Fitting an antibody Fv to ribosomal protein bS20

The site on small ribosomal subunit protein bS20, from a Bacteroidota bacterium, poses a mixed chemical problem: small and nonpolar side chains on its helices lie beside arginines, so a binder must cover a greasy surface while accommodating positive charge. Every structure and binding effect described here is predicted by computation, not measured.

Target sequence: MAAPTKKKKKTARSKSALKRQRQIERRRARNLVWKAKLRQALRALRKETDPTKLPQLLRAAHSIIDRVARRNIIHRNKAARYKSRLAHWVAQRLANRSA

Starting Fv: VH: QVQLVQSGAEVKKPGSSVKVSCKASGGSISDFGIGWVRQAPGQGLEWVGSVMLFLNRTNYARKFQGRVTITADKSSNIAYMELTSLRFEDTAVYYCARAQFAKPKSSPNEITLHIDVWGQGTTVTVSS VL: QSALTQPPSASGSPGQSVTISCTGTYNDIGRYNYVSWYQQHAGKVPKLMIFEVSERPSGVPDRFSGSKSGNTASLTVSGLQAEDEADYYCSSDRLRNFSVVFGGGTKLTVL

Folding the sequences together gives this model.
Amino acid sequence: MAAPTKKKKKTARSKSALKRQRQIERRRARNLVWKAKLRQALRALRKETDPTKLPQLLRAAHSIIDRVARRNIIHRNKAARYKSRLAHWVAQRLANRSA
Amino acid sequence: QVQLVQSGAEVKKPGSSVKVSCKASGGSISDFGIGWVRQAPGQGLEWVGSVMLFLNRTNYARKFQGRVTITADKSSNIAYMELTSLRFEDTAVYYCARAQFAKPKSSPNEITLHIDVWGQGTTVTVSS
Amino acid sequence: QSALTQPPSASGSPGQSVTISCTGTYNDIGRYNYVSWYQQHAGKVPKLMIFEVSERPSGVPDRFSGSKSGNTASLTVSGLQAEDEADYYCSSDRLRNFSVVFGGGTKLTVL
């Protein structure tokens, strides 16, 4: 009967495939949490009108970007570019007298 | 709350360099700017430049460009001003000061920058 | 040359009022409300007396007041006292460069 070979093949590939699928989904869930934390930090920074709070919010966003880079979700060079562009955006906002 | 304490007086020869330190306490130099202002004997206040560490930005008055370097070290909470190729007219008291962004009451959609905390000053004398 | 123009001296008798002017450009004085005033006694560090044209920091007596009209900001010291004898500097920010400009200073004498 082909059923035992099919079940054994399915069970062996099914255990290994399920383990890989669980790992992929855990990594995707982690990446989604990180992206949500970064979006929240960026929203807080964009909405803030008190310029004395901008240093803290910028550092919070930079910290999240650094953590993401340490976890290899993005490359360290991409992380450095993001931090630099974000600092530049805050500087231009301050220099144009906009909160 | 925030206090700024500067390094001691310096006597230098023309053509040499000086590096003045400014240690902050009661707050982090990552949270505000450090400006540098000098005052020659019997003269007024003159802006030298600033560092905004959280923006990774420095500014130098045109008069000092090419001769001044302003830096900050987050871990020690110390800012530095280095002036090179010293001249007799560089003899002055050099102040560090907190440069703070603020939102004016009368113009709440605007931002200003002002100085509110001063270091004690560092006398630099350039003589041969 | 200072970007902001102040008279080199001013004087008044005890109990009177003295006004010190600070004139600049539209962009330095007239357009925005970011003029500050500093008091400096001989041999001492400057002290912030007025910011945002007319705001007093905590601990500064209300006999110190600030205003502006057009491109001229003014510091008024009322009820003049002997300890008010000092140098006074106006300042404005040039936020585009994250910098500050100062007036040339005014020596206030109490007669």

H: and L: mark the binder's heavy and light chains, and unprefixed residues belong to the target. Numbering is sequential along each chain. Each mutant is built on and compared with the template, the best design so far.

Probably, H:D31I + L:L95F + L:R96Y leaves the binder holding the target far less tightly. In the template, H:Asp31 of CDR-H1 forms a salt bridge with Arg59, which isoleucine cannot do. In CDR-L3, L:Leu95 rests on Leu94 and Arg97, while L:Arg96 grazes Ala95. The mutant has no reliable pose, so lost charge and added aromatic bulk are both only suspects.

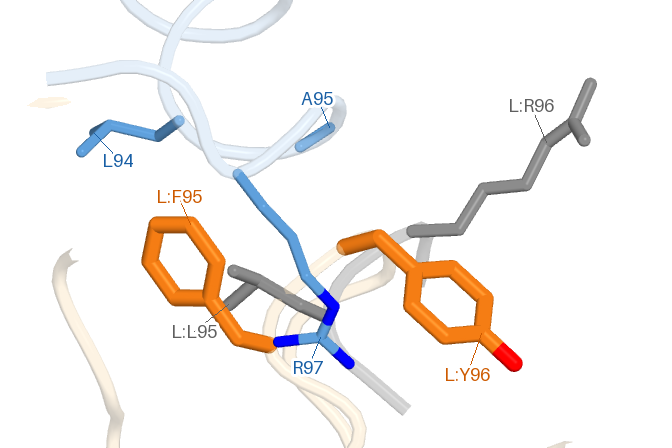
L:L95F and L:R96Y near Leu94, Ala95 and Arg97, overlaid on the template's pose, with old side chains gray, new ones orange and target residues blue. These views use one predicted model apiece and draw its polar contacts as dashes; some don't hold up in repeat predictions, and the text doesn't count them.

Set against the template, H:D31T + L:Y34E + L:L95Y shows far inferior predicted binding. The Arg59 salt bridge is again given up, L:Leu95 again becomes aromatic, and CDR-L1 loses L:Tyr34, which hydrogen-bonds to Arg97 and lies against it. Glutamate could complement that arginine but lacks the ring's broad face. No dependable pose emerges to test this.

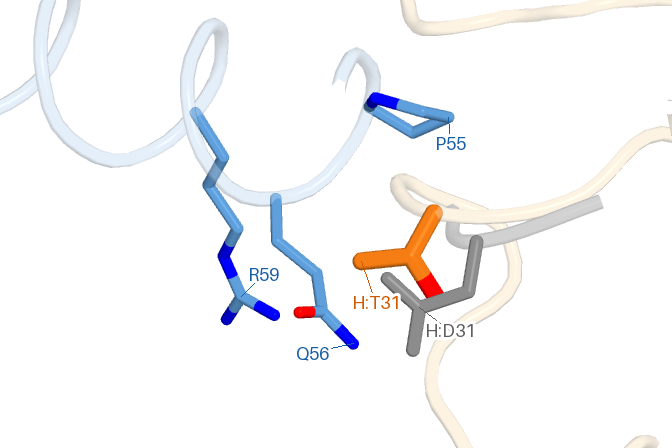
H:D31T with Pro55, Gln56 and Arg59.

Think of H:F54Y + H:F101V + H:T112Q as a large downgrade to predicted binding. H:Phe54 of CDR-H2 covers Pro55 and Leu94, H:Phe101 of CDR-H3 covers Pro51 and Leu94, and H:Thr112 only brushes Arg97. The new contacts are uncertain, but adding a hydroxyl to one ring and removing the other plausibly spoils a nonpolar fit.

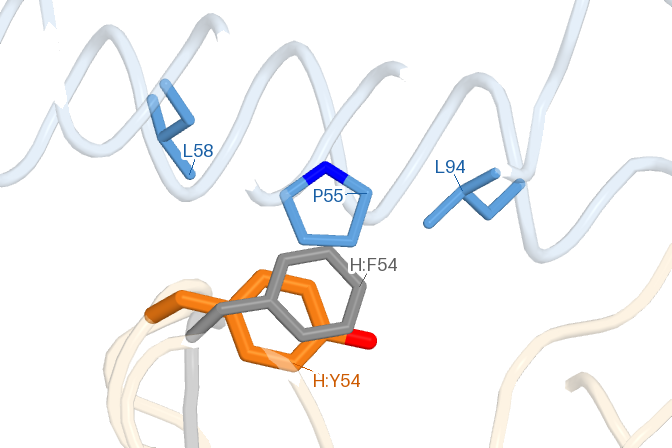
H:F54Y with Pro55, Leu58 and Leu94.

H:E110S + L:D93L + L:F98M probably makes binding much weaker. In CDR-L3, L:Asp93 forms a salt bridge with Arg97, and L:Phe98 lies across Ala91, Leu94 and Ala95. H:Glu110 of CDR-H3 just reaches Arg97. The mutant cannot be placed with confidence, though stripping acids from around an arginine and trading a flat ring for a flexible chain could each be costly.

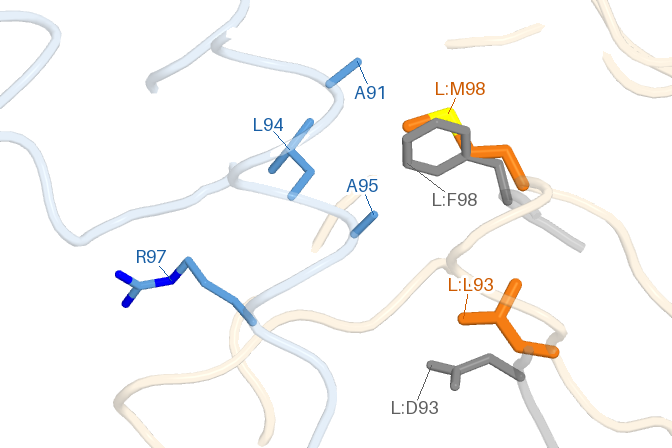
L:F98M and L:D93L with Ala91, Leu94, Ala95 and Arg97.

The H:S30D + H:L55Y + H:R57A mutant is predicted to be inferior to the template. H:Ser30 of CDR-H1 touches Arg59 and hydrogen-bonds to it through the backbone. In CDR-H2, H:Leu55 sits on Val90, Ala91 and Leu94, and H:Arg57 hydrogen-bonds to His88. Tyrosine may crowd that patch, and alanine cannot make the side-chain bond, but without a trustworthy pose the cause stays open.

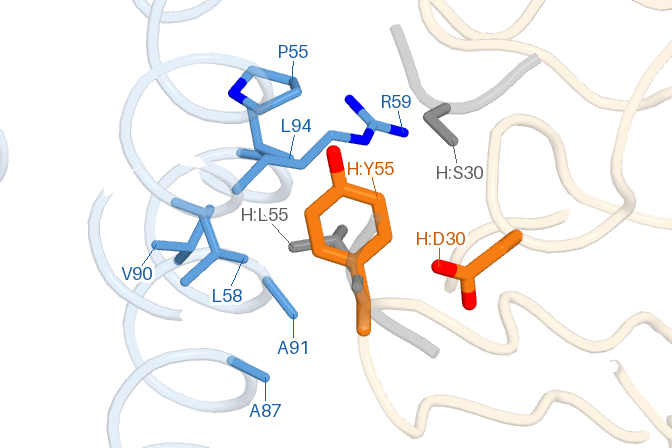
H:L55Y and H:S30D with Pro55, Arg59, Val90, Ala91 and Leu94.

Count H:S30D + H:A102T + L:S99G as a predicted upgrade. H:Asp30 keeps the serine's contacts and adds a salt bridge to Arg59, alongside that of H:Asp31. H:Thr102 of CDR-H3 skims Pro51 as alanine did, and position 99 of CDR-L3 has no steady contact either way. Elsewhere, H:Arg57 settles on Ala91 and H:Lys103 stops pressing on Pro51. The new charge pair is the likeliest explanation, although it is not tested alone. This mutant becomes the template.

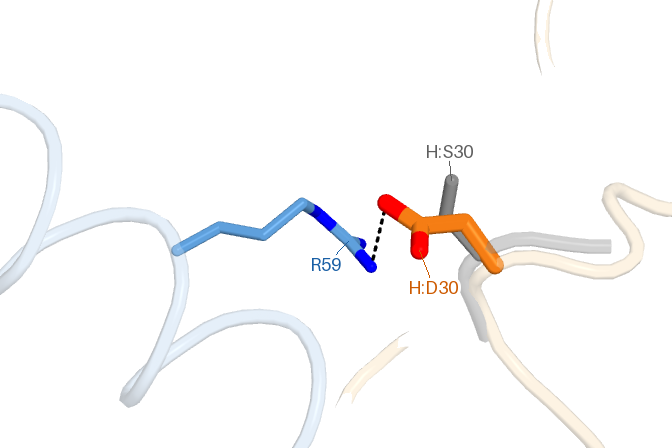
H:S30D with Arg59.

Probably, H:R57S + H:H114Y + L:L95I loosens binding greatly. H:Ser57 gives up the arginine's contact with Ala91. L:Ile95 keeps Arg97 but loses Leu94, and H:Leu55 also comes off Leu94. Position 114 of CDR-H3 makes no lasting contact as either residue. Thinner coverage of Leu94 may account for the drop.

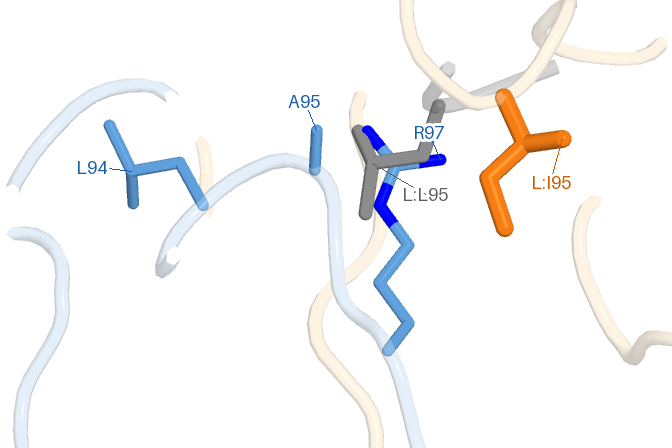
L:L95I with Leu94, Ala95 and Arg97.

Compared with the template, H:R57S + L:L95I + L:N97E has essentially indistinguishable predicted binding. The Ala91 contact of H:Arg57 disappears again, but now L:Ile95 keeps Leu94 and Arg97 and adds Ala95. Position 97 of CDR-L3 stays free of steady contacts. Gain and loss may cancel, and isoleucine's fit seems to depend on the accompanying replacements. The template stays.

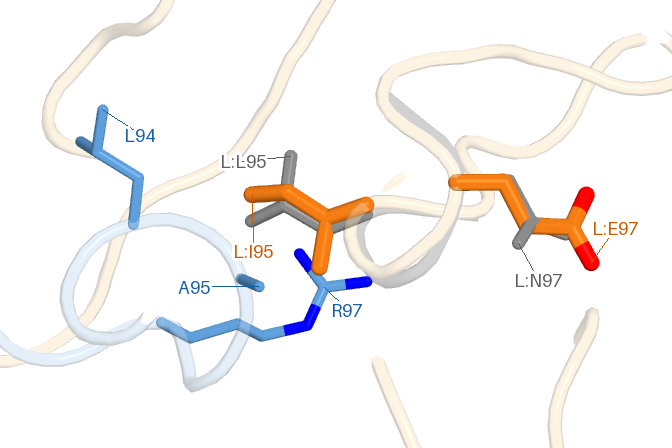
L:L95I and L:N97E with Leu94, Ala95 and Arg97.

Think of H:F54L + H:T112A + L:R96K as a steep downgrade in the model. H:Leu54 keeps Pro55 but trades Leu94 for Leu58 and Arg59. H:Ala112 loses a marginal contact with Arg97, and L:Lys96 grazes Ala95 as before. The H:Asp30 salt bridge and the contact of H:Phe101 with Pro51 also go, which apparently outweighs relief from the like charge of framework H:Lys74 near Arg59.

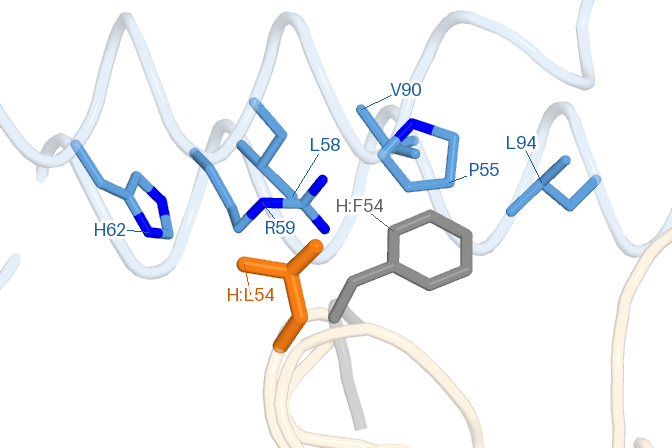
H:F54L with Pro55, Leu58, Arg59 and Leu94.

H:I111L + L:L95M + L:F98L likely leaves the target far more loosely held. H:Ile111 of CDR-H3 nestles against Pro51, Leu94, Arg97, Ser98 and Ala99, with a backbone hydrogen bond to Arg97. All three replaced residues touch Leu94 in the template, and all stay nonpolar. No convincing pose results, which suggests that shape matters here as well as greasiness.

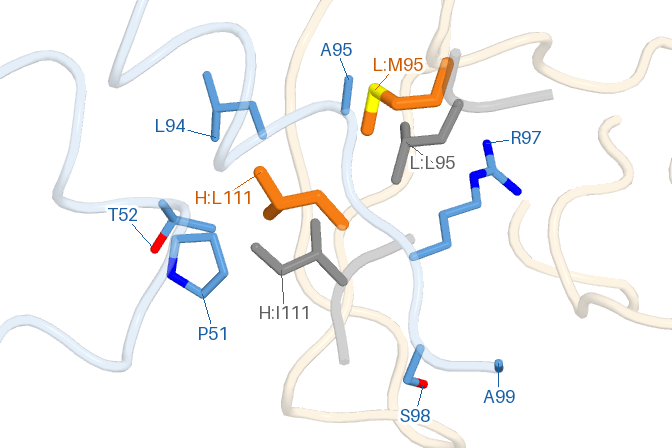
H:I111L and L:L95M with Pro51, Leu94, Arg97, Ser98 and Ala99.

Against the template, H:H114Y + L:L95I + L:N97E is predicted to bind in superior fashion. L:Ile95 again adds Ala95 to Leu94 and Arg97, while L:Phe98 slips off Leu94. Neither H:Tyr114 nor L:Glu97 contacts the target steadily, so contacts do not reveal their roles. Unlike the earlier L:L95I mutants, this one retains H:Arg57, which may help, but no comparison isolates a single replacement. It becomes the template.

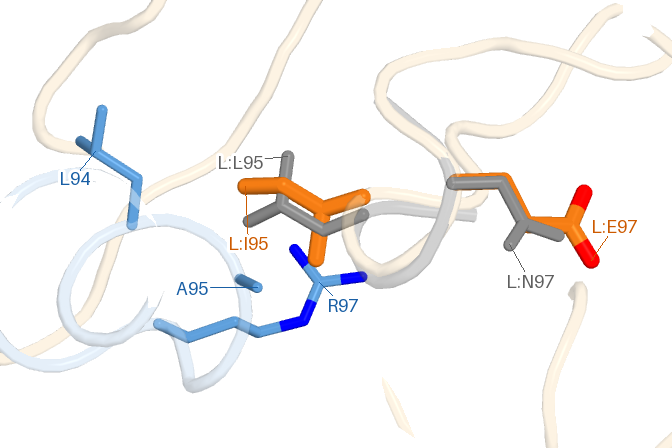
L:L95I and L:N97E beside Leu94, Ala95 and Arg97.

Regard H:D31E + H:F54L + H:F101A as a major predicted downgrade. Glutamate preserves the charge that pairs with Arg59 but lengthens its reach, and the rings over Pro51, Pro55 and Leu94 both go. The pose is unresolved; the lost nonpolar surface is a reasonable suspect.

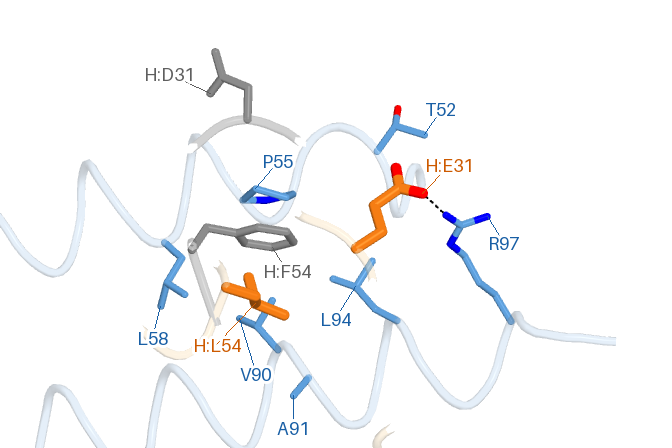
H:F54L and H:D31E with Pro55, Leu58 and Leu94.

Probably, H:F101L + L:D93Y + L:F98G weakens binding sharply. It shrinks the side chain on Pro51 and Leu94, removes the acid paired with Arg97, and deletes the ring over Ala91 and Ala95. Glycine may also loosen CDR-L3. With no credible pose, these effects cannot be separated.

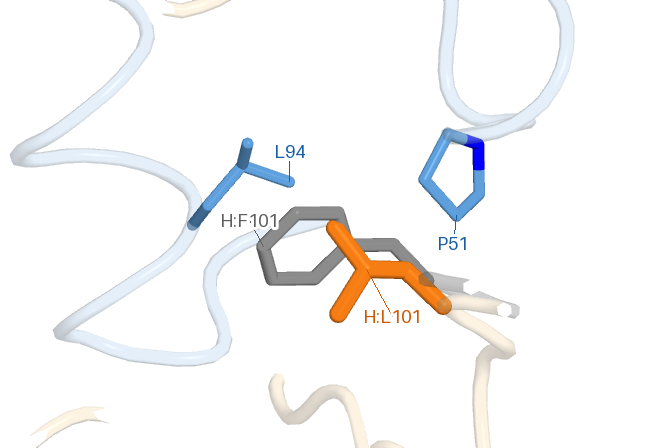
H:F101L near Pro51 and Leu94, overlaid on the template's pose.

When H:K103H + H:N109Y + L:R96F is set against the template, its computed binding is far inferior. In the template, H:Lys103 hydrogen-bonds to Thr49, L:Arg96 to Asn96, and H:Asn109 of CDR-H3 to Ala99, backbone to backbone. The mutant adopts a different pose: H:His103 lies on Trp34, H:Tyr109 makes a backbone hydrogen bond with Trp34 and leans on Arg71, and L:Phe96 meets Glu25. The original polar contacts may help hold the Fv in register.

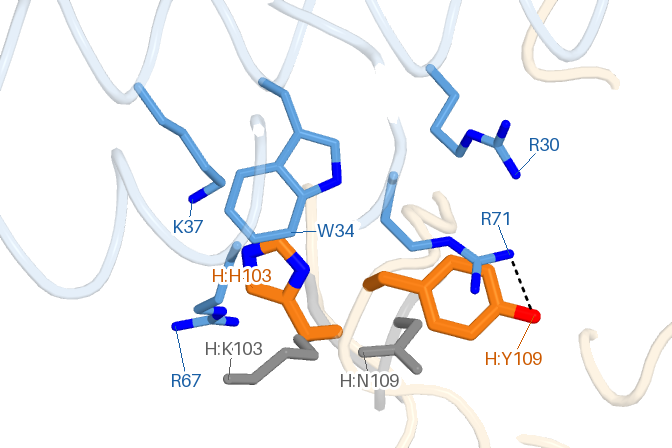
H:N109Y and H:K103H with Trp34 and Arg71, the template overlaid on the mutant's pose.

Think of H:D30S + H:R57H + H:N109R as a large step down in predicted binding. Reverting to serine removes an acid from Arg59. Histidine is shorter than the arginine that reaches His88, and the backbone partner of Ala99 gains a positive charge. The pose is too uncertain to read, but a more positive binder may suit this basic target poorly.

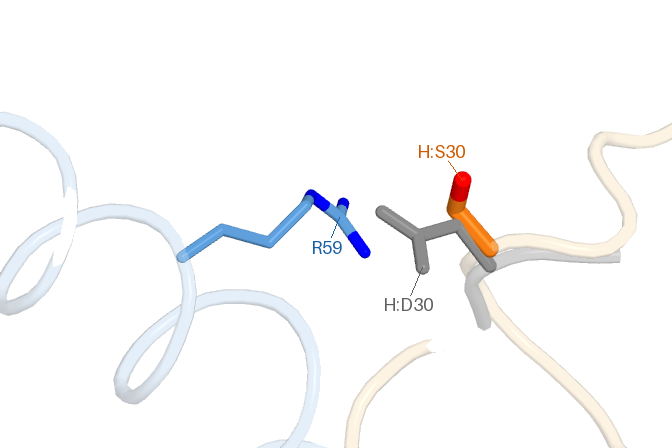
H:D30S with Arg59.

H:D31S + L:Y34V + L:F98H probably leaves binding far weaker. H:Ser31 offers Arg59 a hydrogen bond in place of a salt bridge. L:Val34 scarcely reaches Arg97, where tyrosine lay against it, and L:His98 keeps Ala91 but loses Ala95. H:Lys103 also releases Thr49, and H:Ile111 stops packing against Arg97. Although H:Lys74 no longer sits close to Arg59, the smaller side chains appear to leave both arginines less well held.

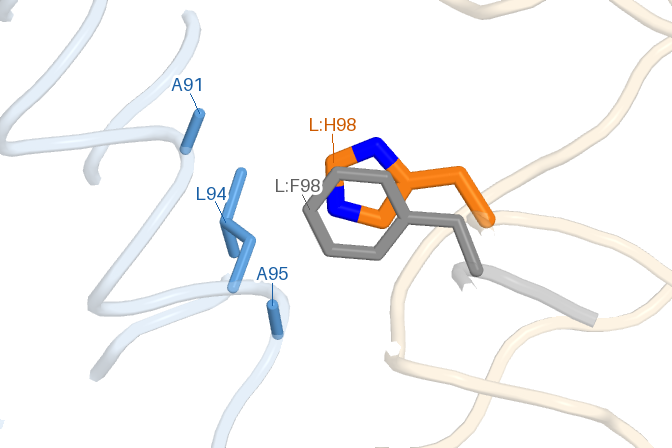
L:F98H with Ala91, Leu94 and Ala95.

The best design carries H:S30D + H:A102T + H:H114Y + L:L95I + L:N97E + L:S99G. It is predicted to bind far better than the starting Fv, with moderate confidence in the modelled interface.

Final Fv: VH: QVQLVQSGAEVKKPGSSVKVSCKASGGSIDDFGIGWVRQAPGQGLEWVGSVMLFLNRTNYARKFQGRVTITADKSSNIAYMELTSLRFEDTAVYYCARAQFTKPKSSPNEITLYIDVWGQGTTVTVSS VL: QSALTQPPSASGSPGQSVTISCTGTYNDIGRYNYVSWYQQHAGKVPKLMIFEVSERPSGVPDRFSGSKSGNTASLTVSGLQAEDEADYYCSSDRIREFGVVFGGGTKLTVL

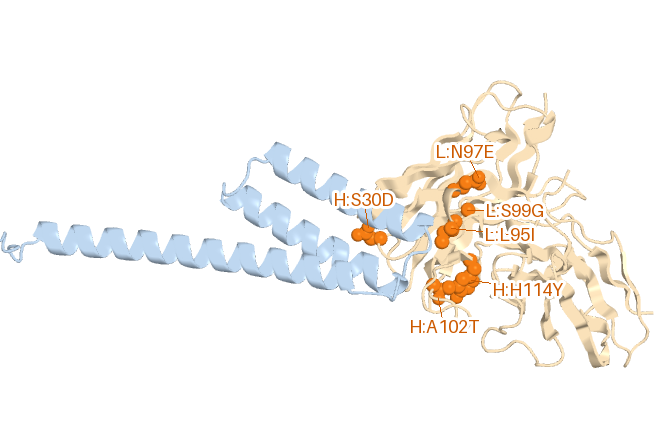
The final complex, with the target pale blue, the binder pale orange and side chains that differ from the start as orange spheres.

The predictions favor a closely fitted nonpolar center with acids at its flanks. Leu94 and its neighbors are covered by phenylalanines at H:54 and H:101, leucine at H:55 and isoleucine at H:111. Isoleucine at L:95, in the right company, extends coverage to Ala95, and phenylalanine at L:98 spans Ala91 and Ala95. Arg59 is best met by aspartates at H:30 and H:31, and Arg97 by aspartate at L:93, tyrosines at L:32 and L:34, and the backbone of H:111. H:Arg57, H:Lys103, L:Arg96 and the H:Asn109 backbone supply hydrogen bonds around the rim.

The models argue against removing those acids, shrinking the contacting rings, placing aromatics at L:95 or assuming that nonpolar side chains are interchangeable. Because every mutant combines replacements, these preferences describe combinations more securely than any single position.